# Nanobody changes at the surface of an HPr domain

The binder, a 124-residue nanobody, covered a set of strands and adjoining loops on an HPr domain-containing protein from a Planctomycetaceae bacterium. This surface mixed arginines with aliphatic and acidic side chains.

Target sequence: MEPLPSTMFVKQETVCRRIVVVNMENGLHLVPCSRIAQTASKFECAIQITKDDNTVDAKNIFDLMTLNAVNGASLTIQAKGDGAEQLVAALVNLFDTNFAEE

Starting binder: DVQLVESGGGLVQPGGSLRLSCAYSGSFTGDYLLDWYRQAPGKERELVAGIDRDPSRPADSTNYADSVKGRFTISRDSAKNTVYLQMNSLKPEDTAVYYCNASIVRGRRTYQYWGQGTQVTVSS

Computed backbone of the complex, before any changes:
């Protein structure tokens, strides 16, 4: 067996997730999807959103549109990597404020 | 309100086993997540294992962190309002405070609840 390189770490990858609800008459249309993708793109960590059996990359506005998340839909947000907790919190805040302007 | 109480932590040798319990109060009628997180000194909290519950579906969905797959098993006993984390083949890097977390949909709002945590120490 070869020894591991001295500079390689076994790094536990931070994973964080939350459930959110779409609370907008027109659902998760282009504008909310754009804001999700823009917010997520500020972080290097991976970020996915799942509705039912459909899981998409939250940094991709077109993938987000494929969720077809209507008013009342529940979504699971999951981030993996450095900053995962902060990214999830930022996205949860968007949903909790119904994507209102700051 | 929902309360979560962890138990089952302790000191164990490498290779040993522990079972953590999280007793939860309250009634969960919408979608919810029941998760175990852990936090080692100087690190962020990280998801260890989770259960996704959608009342419209017949079975739970489970998820695991890569670092614990094949060693840890999450399960739920709905009759006892308890979620378990069976931890086998424990390693020193599993040393952490383990937290139970619930993310619950009620109406159009989501709520989070955290337990106080239980210490797991893996050392010879």
């Amino acid at each position: 067996m070869e020894p591991l390189p001295s500079t390689m770490f076994v790094k536990q990858e931070t994973v964080c997730r939350r459930i959110v609800v779409v609370n907008m008459e027109n659902g998760l249309h282009l504008v909310p999807c754009s804001r999700i993708a823009q917010t997520a793109s500020k972080f290097e960590c991976a970020i996915q959103i799942t509705k039912d059996d459909n899981t998409v990359d939250a940094k991709n506005i077109f993938d987000l549109m494929t969720l077809n998340a209507v008013n009342g839909a529940s979504l699971t947000i999951q981030a993996k990597g450095d900053g995962a907790e902060q990214l999830v919190a930022a996205l949860v805040n968007l949903f909790d404020t119904n994507f209102a302007e700051e | 309100d929902v309360q979560l109480v962890e138990s089952g932590g302790g000191l164990v040798q490498p290779g040993g086993s522990l079972r953590l319990s999280c007793a939860y109060s309250g009634s969960f009628t919408g979608d919810y997540l029941l998760d175990w997180y852990r936090q080692a000194p100087g690190k962020e909290r990280e998801l260890v294992a989770g259960i996704d519950r959608d009342p419209s579906r017949p079975a739970d969905s489970t998820n695991y962190a890569d670092s614990v797959k094949g060693r840890f098993t999450i399960s739920r006993d709905s009759a006892k309002n308890t979620v378990y984390l069976q931890m086998n083949s424990l390693k020193p890097e599993d040393t952490a405070v383990y937290y139970c977390n619930a993310s619950i949909v009620r109406g159009r709002r989501t709520y989070q609840y955290w337990g106080q945590g239980t210490q797991v120490t893996v050392s010879s």

All structures and binding effects came from computation, not measurement. Numbering is sequential along each chain, with no antibody scheme, and residues are the binder's unless labelled as the target's. Each variant was made from the baseline, the best design up to that point.

## 1. Positions 52 and 54

With threonine in place of Asp52 and serine in place of Asp54, predicted binding was stronger than for the starting design, and this variant became the baseline. In CDR2, Thr52 traded a salt bridge to target Arg17 for a hydrogen bond, and the Ile51 backbone gained a bond to the same arginine. Ser54 made no steady contact but removed a negative charge near target Asp52. Less repulsion may have helped, though neither change was tested alone.

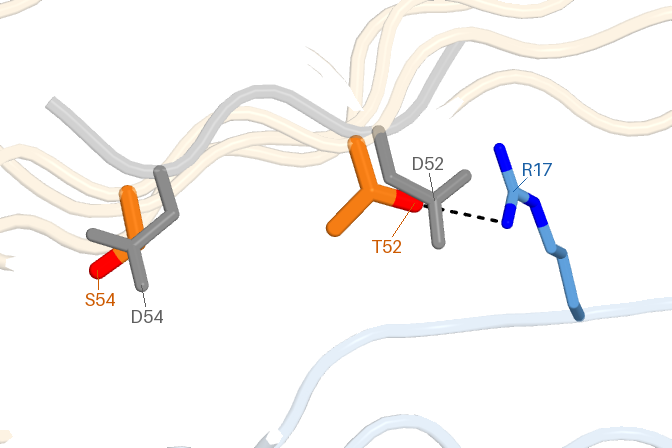
Threonine in place of Asp52 and serine in place of Asp54, with target Arg17; old side chains are gray, new ones orange and target residues blue. In every panel, a dashed line is a polar contact in that particular model; a bond that most other predictions lack is treated as absent in the text.

## 2. Position 31

For asparagine in place of Asp31, the prediction was that binding went down. Both CDR1 side chains lay against target Ser74 and hydrogen-bonded to it, so the local contacts did not explain the loss.

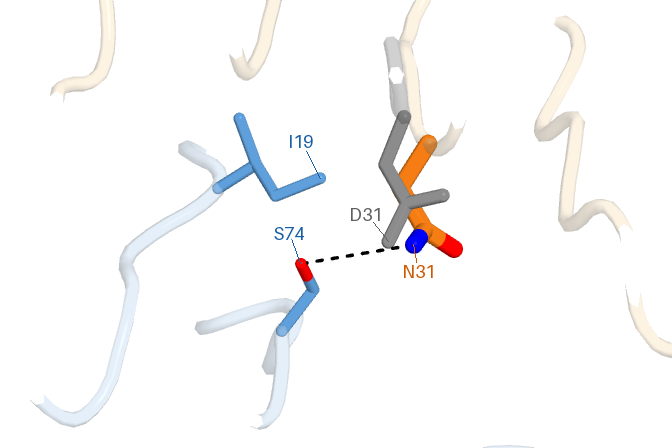
Asparagine in place of Asp31, with target Ile19 and Ser74.

## 3. Position 108

The variant with tyrosine in place of Arg108 was expected to bind much as the baseline did. In CDR3, arginine had hydrogen-bonded to target Asn23, whereas tyrosine rested against target Asn23, Asn71 and Gly72 and bonded to that Asn71. The exchange was apparently even, and Arg108 stayed.

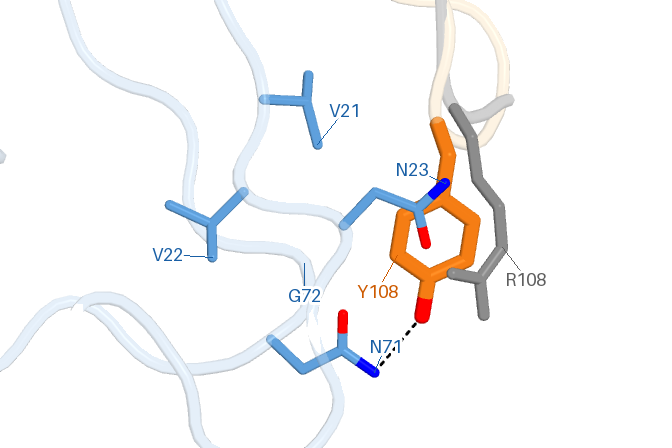
Tyrosine in place of Arg108, with target Asn23, Asn71 and Gly72.

## 4. Positions 33 and 50

Introduced into the baseline, lysine in place of Leu33 and tryptophan in place of Gly50 produced a large predicted loss in binding. No reliable complex emerged. Leu33 had covered target Arg17, Arg18 and Ile19, while Gly50 grazed the first of these. Positive charge beside two arginines, or a bulky ring in little space, could have been responsible.

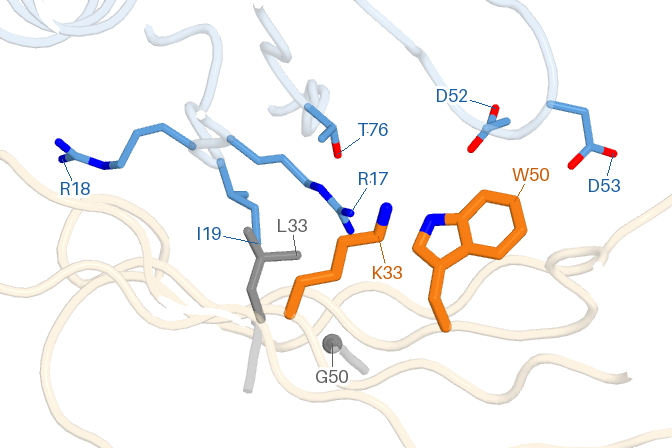
Lysine in place of Leu33 and tryptophan in place of Gly50, with target Arg17, Arg18 and Ile19.

## 5. Position 103

Against the target, the variant with aspartate in place of Ser103 was predicted to perform better than the baseline, and the change was kept. Serine had scarcely reached the target from CDR3. Aspartate fitted against target Arg18 and Ile19, forming a salt bridge with the former and a hydrogen bond to the latter's backbone. These gains probably outweighed the lost salt bridge between Arg45 and target Glu85.

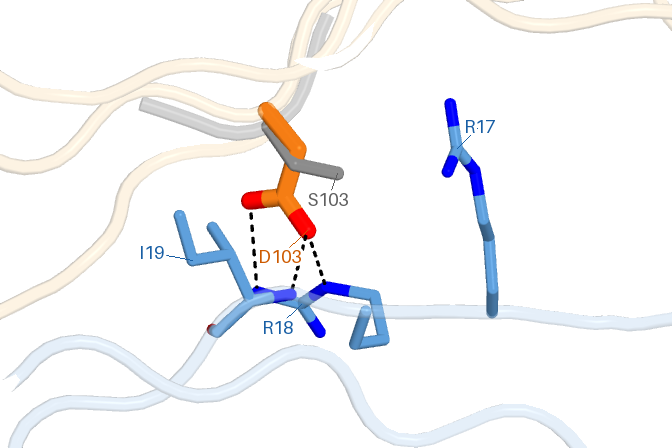
Aspartate in place of Ser103, with target Arg17, Arg18 and Ile19.

## 6. Positions 57 and 103

With glycine in place of Arg57 and serine in place of Asp103, modelled binding was weaker than for the baseline. Their salt bridges to target Asp53 and Arg18, respectively, disappeared. Variant 5 suggested that the return to serine accounted for at least some of the loss, leaving the cost of Gly57 unknown.

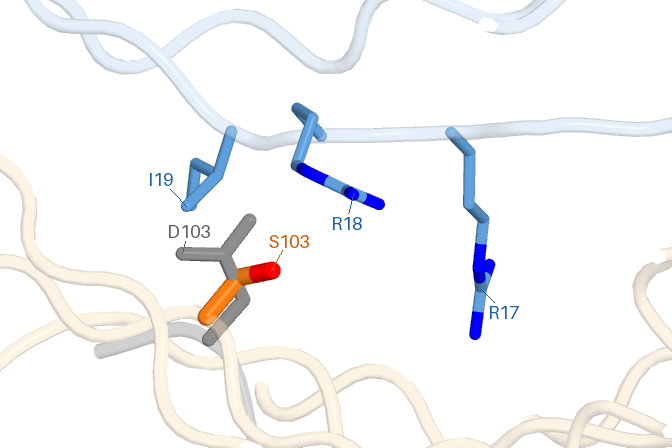
Serine in place of Asp103, with target Arg17, Arg18 and Ile19.

## 7. Position 103

For proline in place of Asp103, computed binding was down. Proline still touched target Ile19 but could neither bond to its backbone nor pair with target Arg18. Nonpolar contact alone seemed a poor substitute for the carboxylate.

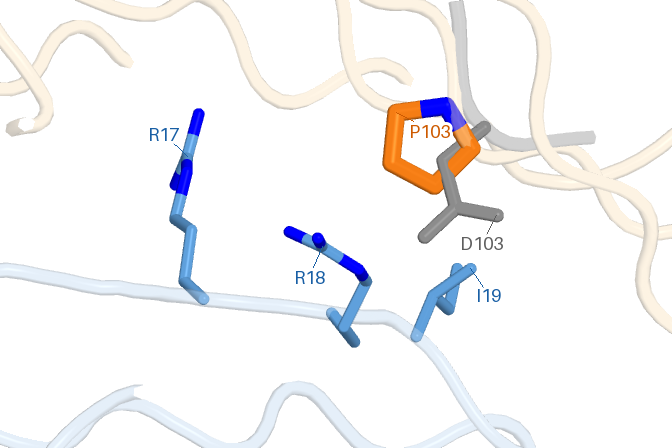
Proline in place of Asp103, with target Arg17, Arg18 and Ile19.

## 8. Positions 55 and 110

The variant with isoleucine in place of Pro55 and glycine in place of Thr110 was expected to bind more avidly than the baseline, and both changes were carried forward. Neither residue at 55 contacted the target steadily. Gly110 gave up threonine's contacts with target Ile19 and Val20 but bonded to target Arg18 through its backbone. Nearby, Arg109 met target Asp96, while Ser56 and the Arg108 backbone gained hydrogen bonds to target Asp52 and Asn23, respectively. Both loops may have settled differently, but the credit could not be divided.

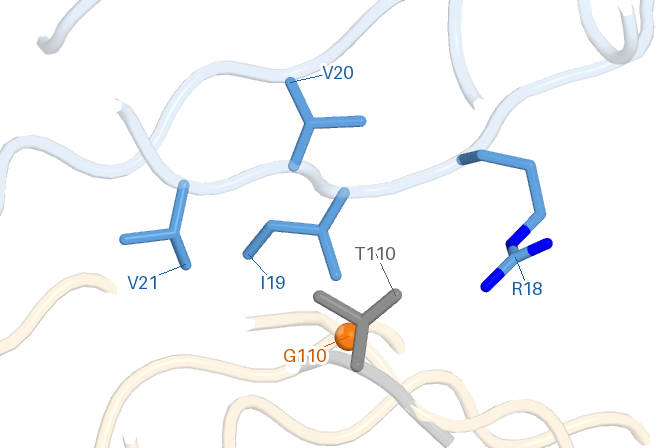
Glycine in place of Thr110, with target Arg18 through Val21.

## 9. Positions 35 and 112

Introduced together, glutamine in place of Asp35 and tryptophan in place of Gln112 produced a steep loss in predicted binding. The binder could not be placed with confidence. Asp35 had formed a salt bridge with target Arg17, and Gln112 had leaned on target Arg18. Lost charge pairing and added bulk were both plausible causes.

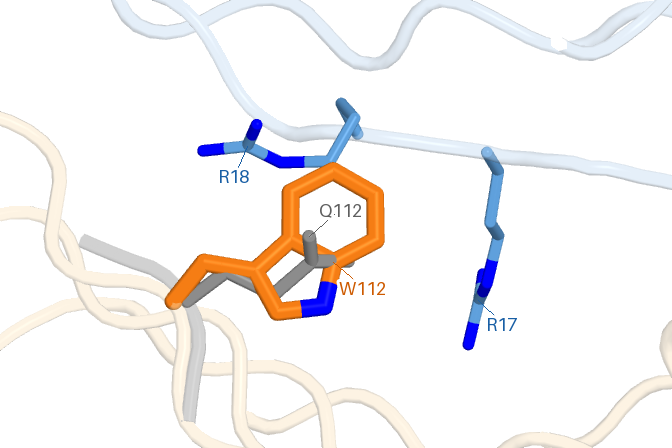
Tryptophan in place of Gln112, laid onto the baseline's pose, with target Arg17 and Arg18.

## 10. Position 111

The variant with valine in place of Tyr111 performed on par with the baseline in the predictions, and was not kept. Either side chain only brushed target Arg18, which may be why the ring was dispensable.

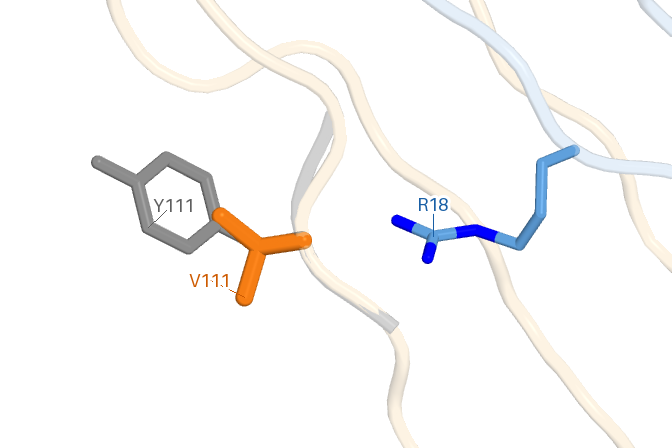
Valine in place of Tyr111, with target Arg18.

## 11. Position 54

With alanine in place of Ser54, predicted binding was about the same as for the baseline. Serine had by now acquired a hydrogen bond to target Asp52, which alanine could not make. That bond evidently mattered little, though Ser54 stayed.

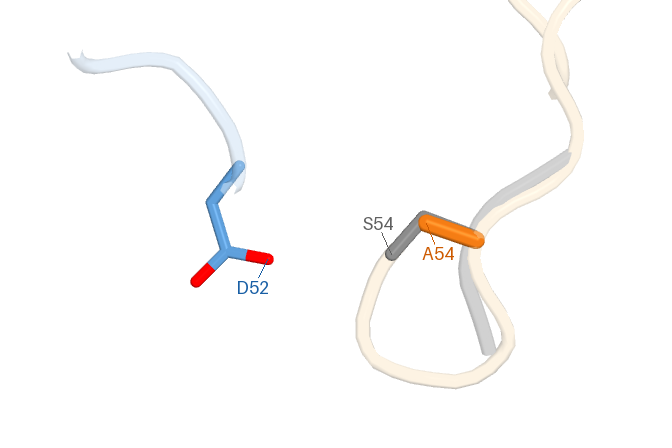
Alanine in place of Ser54, with target Asp52.

## 12. Positions 35 and 104

For leucine in place of Asp35 and valine in place of Ile104, predicted binding fell sharply. The model gave no dependable arrangement. Ile104 had only skimmed target Ile19, so removing the charged partner of target Arg17 was the likelier cause, although it was not isolated.

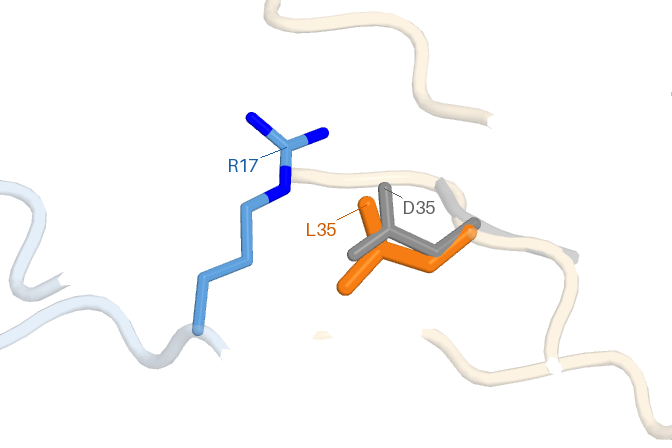
Leucine in place of Asp35, laid onto the baseline's pose, with target Arg17.

## 13. Positions 35 and 50

The variant with glycine in place of Asp35 and leucine in place of Gly50 was expected to bind far less avidly than the baseline. Its placement on the target was uncertain. Both positions had bordered target Arg17, which may have been deprived of its counter-charge, crowded by leucine, or both.

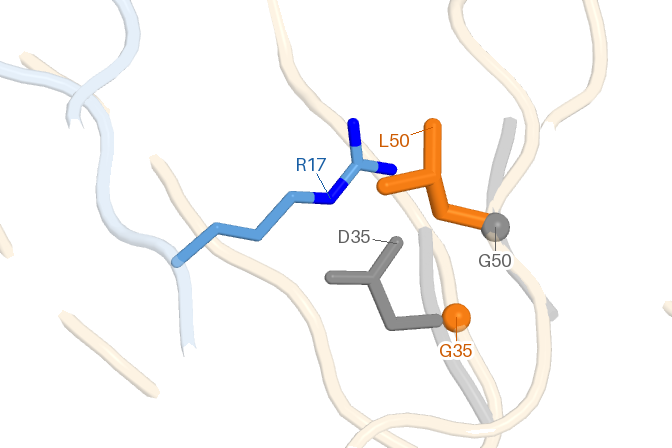
Glycine in place of Asp35 and leucine in place of Gly50, laid onto the baseline's pose, with target Arg17.

## 14. Positions 56 and 111

Introduced into the baseline, aspartate in place of Ser56 and tryptophan in place of Tyr111 produced no net shift in computed binding, and neither was kept. Position 56 lost its hydrogen bond to target Asp52, while tryptophan, like tyrosine, hardly met target Arg18. Both sites appeared tolerant, unless their effects cancelled.

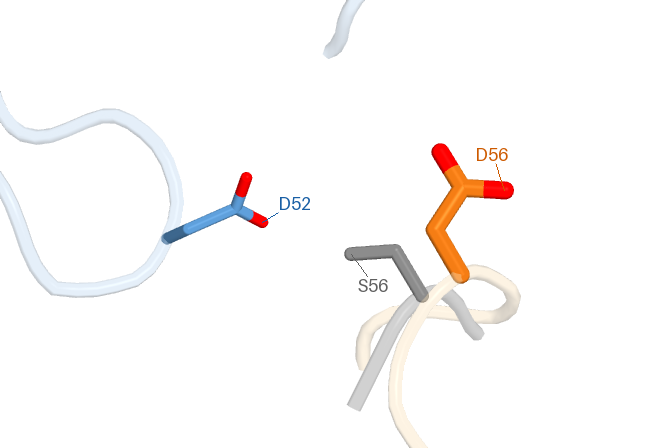
Aspartate in place of Ser56, with target Asp52.

## 15. Position 33

Against the target, the variant with tyrosine in place of Leu33 was predicted to perform far worse than the baseline. Tyrosine retained leucine's packing partners and added a hydrogen bond to target Thr76. However, Asp31 lost contact with target Ser74, and the Ile51 backbone lost its bond to target Arg17. The larger ring may have pushed neighbouring parts of the interface apart.

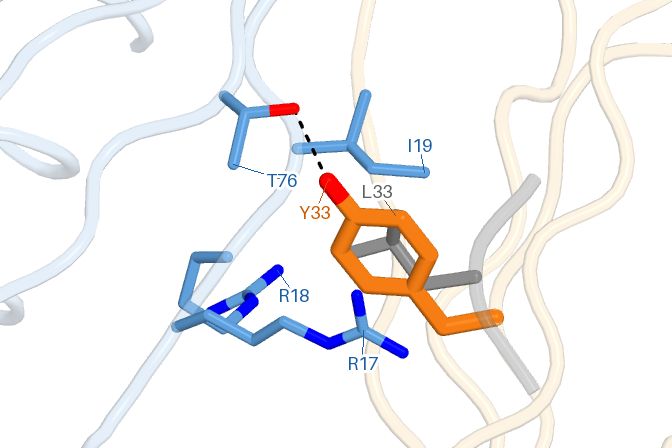
Tyrosine in place of Leu33, with target Arg17, Arg18, Ile19 and Thr76.

## 16. Positions 103 and 110

With phenylalanine in place of Asp103 and tryptophan in place of Gly110, modelled binding was much weaker than for the baseline. Phe103 lay against target Arg18 and Ile19 without aspartate's polar bonds, while Trp110 reached target Val92 and Asp96. Framework residues Tyr37 and Leu47 lost hydrogen bonds to the backbone of target Arg17 and Val15, respectively, suggesting that the added bulk shifted the binder off that strand.

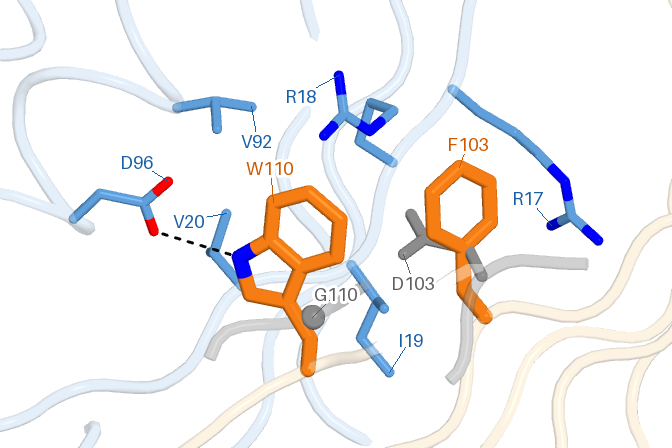
Phenylalanine in place of Asp103 and tryptophan in place of Gly110, with target Arg18, Ile19, Val92 and Asp96.

## What the predictions favored

The best design was variant 8, which carried Thr52, Ser54, Ile55, Asp103 and Gly110 and was predicted to bind far better than the start.

Final binder: DVQLVESGGGLVQPGGSLRLSCAYSGSFTGDYLLDWYRQAPGKERELVAGITRSISRPADSTNYADSVKGRFTISRDSAKNTVYLQMNSLKPEDTAVYYCNADIVRGRRGYQYWGQGTQVTVSS

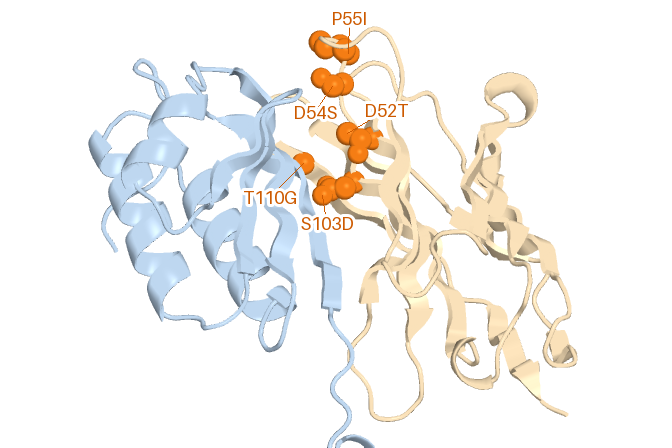
The final complex, with the target pale blue, the binder pale orange and side chains that differ from the start as orange spheres.

The predictions favored acidic partners for the target's adjacent arginines: Asp35 for target Arg17 and Asp103 for target Arg18. Single changes supported Asp103, whereas Asp35 was only ever replaced alongside another residue. A medium-sized aliphatic side chain suited position 33, and Tyr37 and Leu47 held the target strand by its backbone. Small neutral residues at 52 and 54 were favored as a pair, as were Ile55 and Gly110. Positions 108 and 111 tolerated the alternatives tried.

The predictions argued against removing the acid at 31, 35 or 103, and against tyrosine at 33. On the weaker evidence of paired changes, they also disfavored lysine at 33, an acid at 54, and bulk at 50, 110 or 112.